Researcher: An arginine stands among the greasy helical side chains of this site, on a Fido domain-containing protein from Elsinoe. The binder is an antibody Fv.

Target: MATIRSTHFLTAANVQTLHRLIMGMEIPLSQPSMLSSACESPANLQHYTGETNKFQIASHLAEKVARNHPFQDGNKRTSLLAADVFLRLNGAHLSVGGSQAIDELANAQVNVVTGRWTGEELGKYYQKIGTH

Starting design: VH: EVQLQESGPSLVKPSQTLSLTCSVTGDLDIINLLSWIRKFPGNKLEYMGYILLEYWTGYHPSLKSRISITRDTSKNQYYLQLNSVTTEDTATYYCARWDTPYWGQGTSVTVSS VL: DIVLTQSPATLSVTPGDSVSLSCRASQSISSKLHWYQQKSHESPRLLIKYASTPDSGIPSRFSGSGSGTDFTLSINSVETEDFGMYFCQQSMQTPYTFGGGTKLEIK

Predicted structure:
């Protein structure tokens, strides 16, 4: 009998590891509670709204990491990487290739950080470029 | 267990592009970080750069204008391109997992007229 | 760039001797220092990660110590299979860098 797997969420420790990898050095958290809040928020979204779209959950994580600004530097890049790792843990990923696709991803993260996009709009973008 | 194998030409002429492939088997990590490293004659090692997943790259500053590291997710292969090579690029080239002990066997490349 | 200076450049020993290899960083790298062995015609082999943690399957005669700027690889009772090149490498910040190497050779 096939078992349906539940959603796998990233912990604050997971996101710190990803941040260290992309920064090339360990940068201490300036606001640990802001990271914890960002990492808990996707599970709360799923619980209170019933959200089942992994790309919407991933974009919510990315929005919170980018906006909560838990690191002194690298929050936008870390937010993108965290979303993609979350998707990979849950059977999907972002289909990112070439420098033009990376420029579009950078613009999407800027849109979220500046408030031009909501997390839902980011999630629609992730779904457009994502692969199951 | 992860295995890595480099392949590509052993001889490249100056001003051409060096293109190498790293084939990876057994890679089950969710965080896929692959590095290129070269060893010059005289035993000097240089970390050239890395690719994380499919799109996060970091390059040695002296190579940044000439280097490209990419991945083909469908084949679990990684590629190194080094443009405009000179004799100073003669080296043995390795691919390696940065966060684990796995290095490929290396491939010797000579840049010569 | 963080410069790693290894000394001595060459170390001539008799099997059974105990030896220490030095690696000095131009600025603090905490414990982000790794040691590799490379024998002729072979790929580098990770020995010690994060200054003092042996990699899986590394013989107990290899040990590492140090933090900050000064690091040591120790080999208790050198065996004939240990001769070759030894490199330190830092992962504290990009660009990651290697030391110039120490050649361990038979006396």
């Amino acid at each position: 009998m096939a078992t349906i797997r539940s959603t796998h969420f990233l912990t604050a420790a997971n996101v710190q590891t990803l941040h260290r990898l992309i920064m090339g050095m360990e940068i201490p958290l300036s606001q640990p509670s802001m990271l914890s809040s960002a990492c808990e928020s996707p599970a709360n979204l799923q619980h209170y709204t019933g959200e089942t779209n992994k790309f919407q959950i991933a974009s919510h994580l990315a929005e919170k990491v980018a906006r909560n600004h838990p690191f002194q530097d690298g929050n936008k890049r870390t937010s993108l990487l965290a979303a993609d790792v979350f998707l990979r843990l849950n059977g999907a990923h972002l289909s990112v290739g070439g420098s033009q696709a990376i420029d579009e991803l950078a613009n999407a993260q800027v849109n979220v950080v500046t408030g031009r996009w909501t997390g839902e709009e980011l999630g629609k973008y992730y779904q457009k470029i994502g692969t199951h | 267990e992860v295995q890595l194998q480099e392949s590509g030409p052993s001889l490249v002429k100056p001003s051409q592009t060096l293109s190498l492939t790293c084939s990876v088997t057994g890679d089950l990590d969710i965080i896929n970080l692959l590095s290129w490293i070269r060893k010059f004659p005289g035993n000097k090692l240089e970390y050239m750069g890395y690719i994380l997943l499919e799109y996060w790259t970091g390059y040695h500053p002296s190579l940044k204008s000439r280097i490209s590291i990419t991945r083909d997710t469908s084949k679990n292969q990684y590629y190194l391109q080094l443009n405009s090579v000179t004799t100073e690029d003669t080296a043995t080239y390795y691919c390696a997992r940065w966060d684990t002990p796995y290095w490929g066997q290396g491939t010797s490349v000579t840049v010569s007229s | 760039d963080i410069v790693l200076t290894q000394s001595p450049a060459t170390l001539s020993v008799t099997p059974g001797d105990s030896v220490s290899l030095s690696c000095r960083a131009s600025q603090s790298i905490s414990s982000k220092l790794h040691w590799y062995q490379q024998k002729s015609h072979e790929s580098p082999r990770l020995l010690i990660k994060y200054a003092s943690t042996p990699d899986s399957g590394i013989p107990s005669r290899f040990s590492g110590s140090g933090s900050g700027t000064d690091f040591t690889l120790s080999i208790n009772s050198v065996e004939t299979e240990d001769f070759g090149m030894y490199f330190c490498q830092q992962s504290m910040q990009t660009p990651y860098t290697f030391g110039g190497g120490t050649k361990l050779e038979i006396k």

Where does it sit?

Modeller: All structures and binding effects here are computed, not measured. HC and LC mark the binder's heavy and light chains, numbered sequentially. That arginine, target R88, forms a salt bridge with HC E54. HC CDR-H1 and CDR-H2 cover target leucines, including L21 and L81, while the LC meets loop residues M25 and E26.

Researcher: Does HC N32→W/E54→Y/W56→E make a weaker binder?

Modeller: Yes, it is predicted to be weaker. HC N32 has no steady contact, but the other changes remove the bridge to target R88 and a ring lying against target L80. The mutant has no reliable placement, and no single change can be blamed.

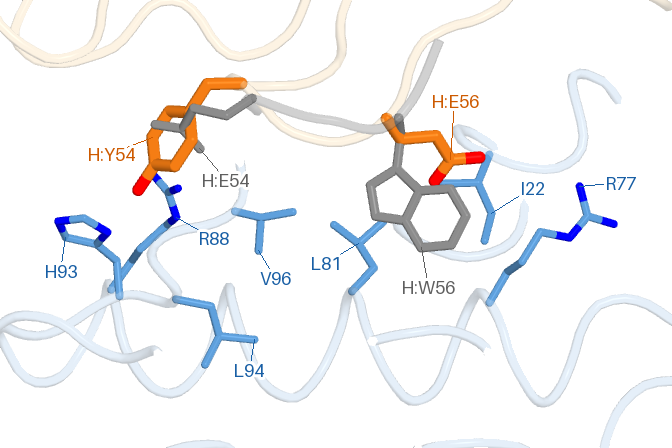
HC E54→Y/W56→E overlaid on the earlier pose near target L81 and R88, with old side chains gray, new ones orange and target residues blue. Throughout, dashed lines are the polar contacts of just the one model drawn; the description keeps to bonds found in a majority of the models.

Researcher: Is LC T94→P expected to keep, gain or lose binding?

Modeller: It is likely to lose binding. This CDR-L3 threonine only grazes target G24, yet with proline the binding arrangement becomes uncertain. Proline has no backbone NH and restricts the loop's shape, and either could matter.

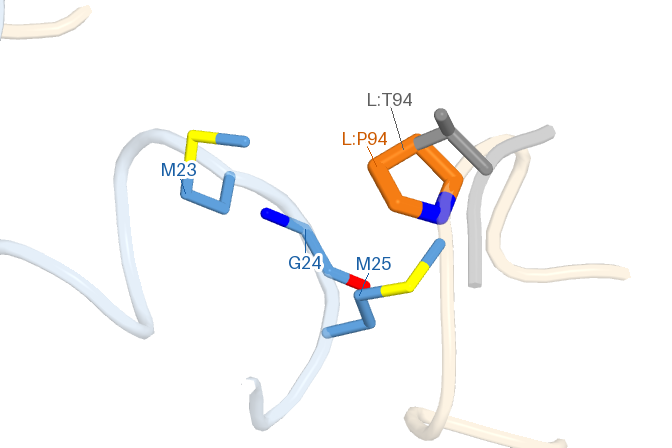
LC T94→P overlaid on the earlier pose beside target M23, G24 and M25.

Researcher: Does HC E54→G outperform the running best?

Modeller: No, they are predicted to perform alike. The bridge to target R88 goes, while HC L53 gains packing on target V85 and LC K32 on target E26, which may compensate. The starting design stays.

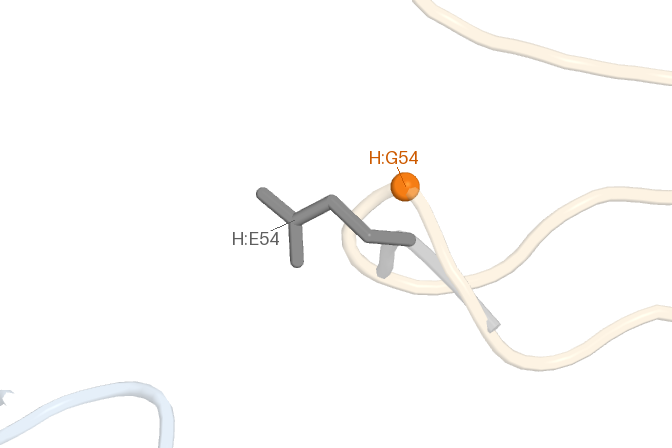
HC E54→G, with the old binder overlaid on the new pose and no target residue near enough to draw.

Researcher: Evaluate HC Y55→K against the running best.

Modeller: It probably underperforms. The tyrosine hydrogen-bonds to target D84 and rests against target V96 and I102. Lysine could in principle pair with the aspartate, but lacks a broad ring, and the mutant finds no dependable pose.

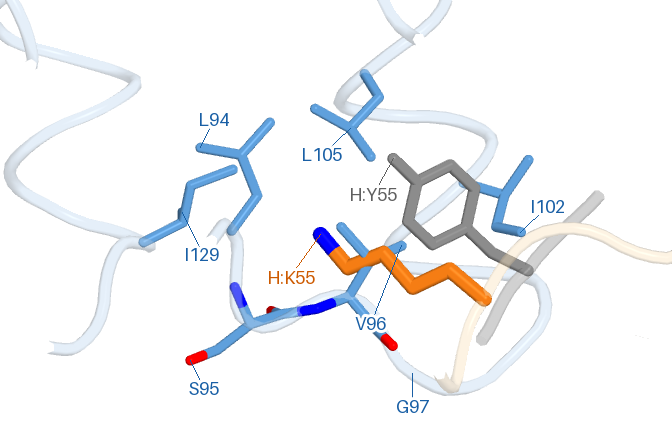
HC Y55→K overlaid on the earlier pose near target V96 and I102.

Researcher: Might HC G58→K bind more poorly?

Modeller: No, it should bind far better, and it becomes the running best. Glycine makes no steady contact, whereas lysine lightly reaches target L21 through G24, where a helix runs into a loop. HC L52, L53 and W98 also gain packing on target L21, V85 and R20, respectively, so the whole interface may sit more snugly.

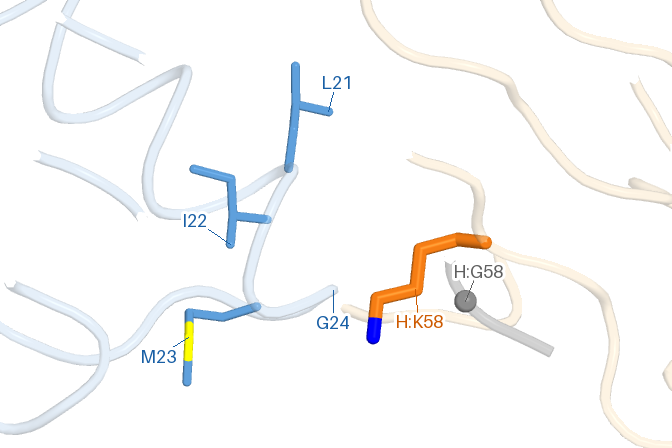
HC G58→K beside target L21, I22, M23 and G24.

Researcher: Does HC K58→L weaken binding?

Modeller: No, it is predicted to be equivalent. Leucine brushes the same four target residues, suggesting that reach counts for more than positive charge. Lysine stays.

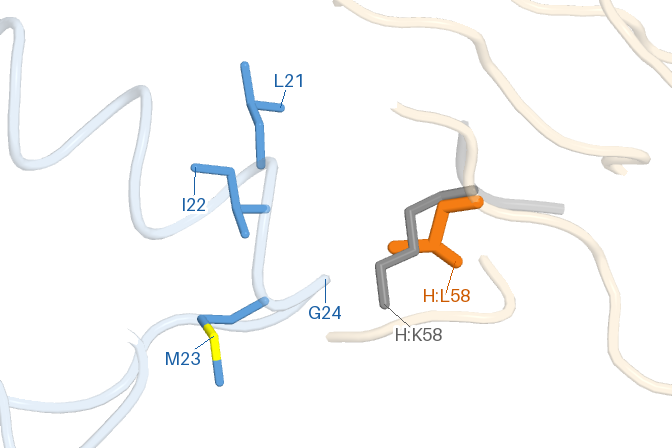
HC K58→L alongside target L21 through G24.

Researcher: Should HC Y55→W keep, gain or lose binding?

Modeller: It is likely to lose some. Tryptophan retains contact with target L81 and V96 and adds L80, but gives up I102 and the hydrogen bond to D84. Given the lysine result too, this spot seems to suit a ring tipped with a hydroxyl.

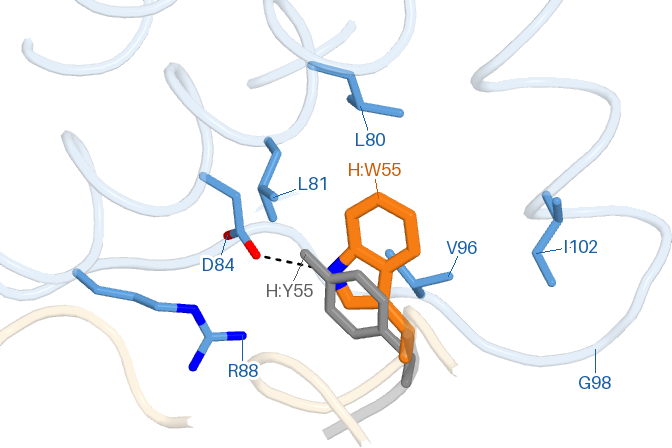
HC Y55→W among target L80, L81, D84, V96 and I102.

Researcher: Does HC Y50→K beat the running best?

Modeller: No, its predicted binding is far worse. Both residues hydrogen-bond to the backbone of target L21, but only tyrosine packs against that leucine. HC L33 also loses target L21, and HC I31 trades target T17 and L18 for V85. The ring apparently helps seat CDR-H1 on this helix.

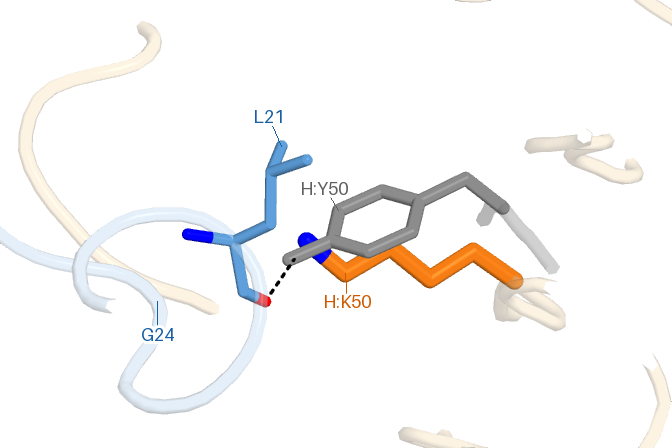
HC Y50→K near target L21 and G24.

Researcher: How does HC E54→Q compare?

Modeller: It probably underperforms. Neutral glutamine only skims target R88, where glutamate forms a salt bridge. Glycine was tolerated in the starting design, so the bridge seems helpful but not indispensable; glutamine may keep the bulk without the electrostatic reward.

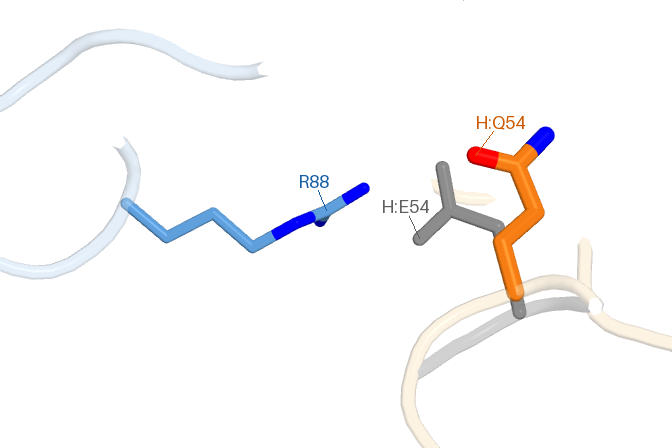
HC E54→Q next to target R88.

Researcher: Might HC K58→E bind more poorly?

Modeller: Yes, far poorer binding is expected. The light contacts with target L21 through G24 vanish. Since lysine and leucine both fit, negative charge is the likely problem, perhaps because backbone carbonyls at a helix end are unwelcoming to an acid.

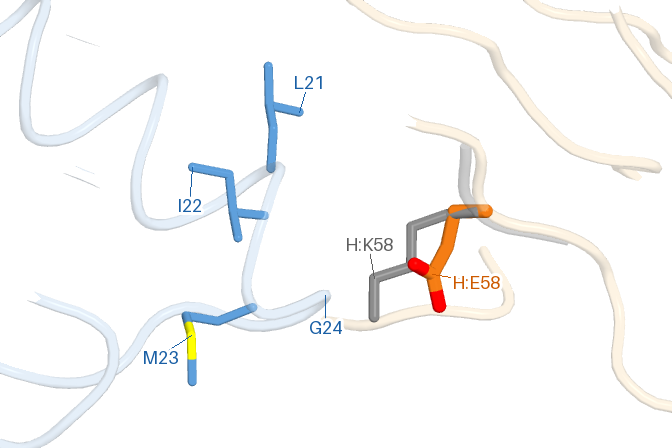
HC K58→E with target L21, I22, M23 and G24.

Researcher: Is HC I30→V a weaker binder?

Modeller: No, it is modelled as equivalent. The shorter CDR-H1 side chain lets go of target N14 but keeps target L89, which appears to be enough. Isoleucine stays.

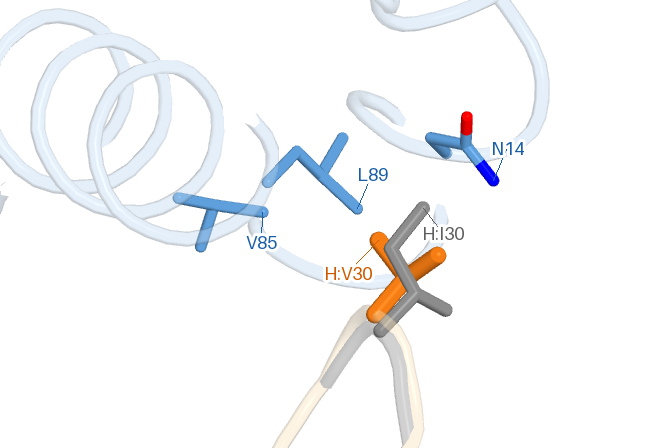
HC I30→V near target N14, V85 and L89.

Researcher: Should HC I30→V/W56→F/T57→P keep, gain or lose binding?

Modeller: It is likely to keep it. HC V30 packs against target V85 and L89. In the running best, HC W56 touches target I22 and I102 and hydrogen-bonds to the I22 backbone; phenylalanine lies against target R77, L80 and L81 instead. Neither residue at HC 57 makes steady contact. One set of contacts seems to substitute for another, and nothing carries forward.

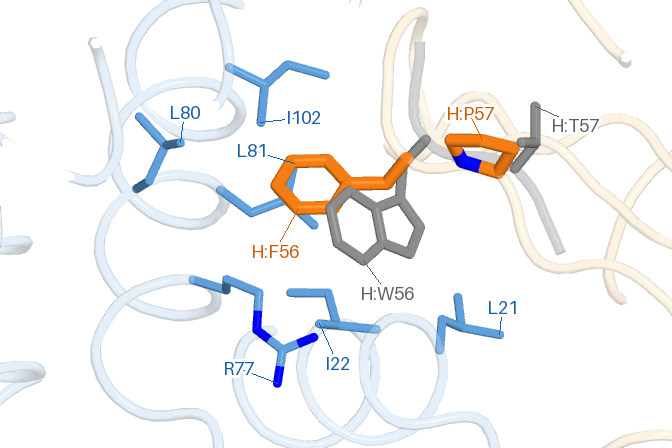
HC W56→F/T57→P near target I22, R77, L80, L81 and I102.

Researcher: Does HC Y50→K/L53→Y with LC Y96→L outperform the running best?

Modeller: No, it is predicted to fall far short. HC K50 scarcely reaches target L21, and HC L52 loses that leucine. HC Y53 keeps its predecessor's contacts with target V85 and R88, while LC L96 drops faint ones with target R20 and L21. HC Y50→K is very damaging alone, so it could account for the loss.

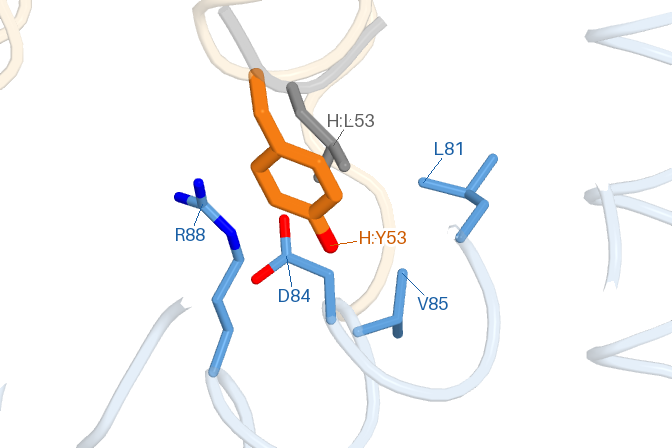
HC L53→Y beside target L81, D84, V85 and R88.

Researcher: Evaluate HC W56→V/D99→E with LC Q93→K.

Modeller: It probably outperforms the running best, and replaces it. HC D99 in CDR-H3 has no steady contact, but glutamate, one carbon longer, forms a salt bridge with target R20. HC V56 packs on target I22 and L81, and HC K58 takes over hydrogen bonding to the I22 backbone. LC K93 still rests on target M25. HC L53 and W98 lose their packing on target V85 and R20. The new bridge is a plausible contributor, but no mutant isolates it.

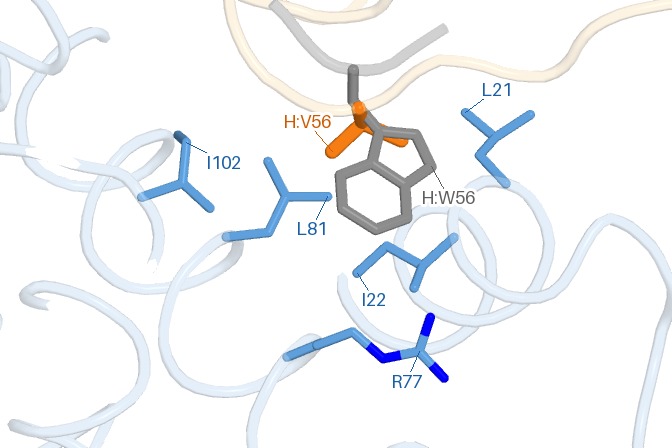
HC W56→V among target L21, I22, L81 and I102.

Researcher: Might HC L33→S bind more poorly?

Modeller: No, it should bind better, and it becomes the running best. Serine still contacts target L21. New packing appears between HC K58 and target G24, HC E99 and target T17, and LC K32 and target E26. The smaller residue may let the surrounding loops settle closer.

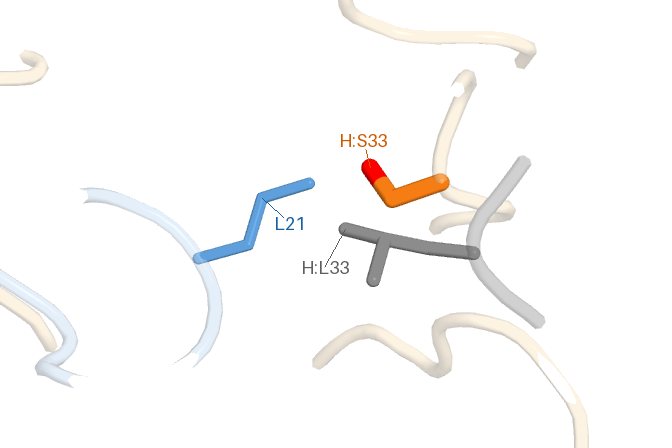
HC L33→S against target L21.

Researcher: Does HC V56→M weaken binding?

Modeller: Yes, weaker binding is predicted, so valine stays. Methionine keeps target I22 but loses L81. HC L52 also loses target L81, and HC K58 its packing on target G24. Aromatic residues fit here in earlier designs, so size alone is an unlikely explanation; a flexible chain may support its neighbours less well.

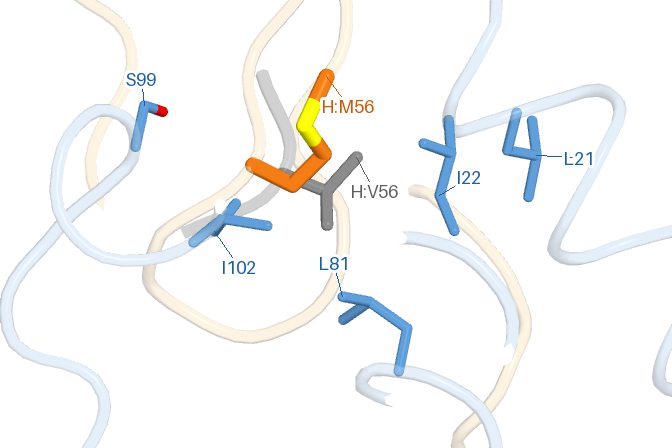
HC V56→M near target I22, L81 and I102.

Researcher: Which design is best overall?

Modeller: The one carrying HC L33→S/W56→V/G58→K/D99→E and LC Q93→K. It is predicted to bind far better than the start, with a confidently modelled interface.

Final design: VH: EVQLQESGPSLVKPSQTLSLTCSVTGDLDIINSLSWIRKFPGNKLEYMGYILLEYVTKYHPSLKSRISITRDTSKNQYYLQLNSVTTEDTATYYCARWETPYWGQGTSVTVSS VL: DIVLTQSPATLSVTPGDSVSLSCRASQSISSKLHWYQQKSHESPRLLIKYASTPDSGIPSRFSGSGSGTDFTLSINSVETEDFGMYFCQQSMKTPYTFGGGTKLEIK

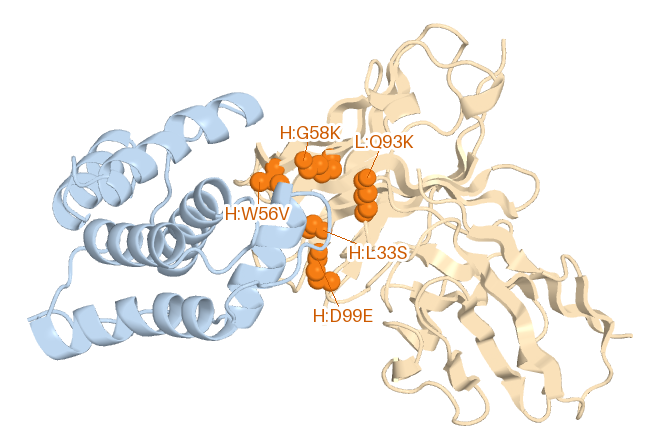
The final complex, with the target pale blue, the binder pale orange and side chains that differ from the start as orange spheres.

Researcher: What does this target want from a binder?

Modeller: The predictions favor nonpolar cover for its helices, centred on CDR-H2. That means tyrosine at HC 50 against target L21, and tyrosine at HC 55 packing on target V96 and I102 while hydrogen-bonding to D84. They favor lysine or leucine at HC 58, reaching the helix end, a small serine at HC 33, and valine over methionine at HC 56. Isoleucine or valine serves at HC 30.

Around that core, the best model pairs HC E54 with target R88, HC E99 with target R20, and LC K32 with target E26, while LC T94 hydrogen-bonds to the backbone of target G24. The predictions argue most strongly against lysine at HC 50 and glutamate at HC 58, and also against lysine or tryptophan at HC 55, glutamine at HC 54 and proline at LC 94.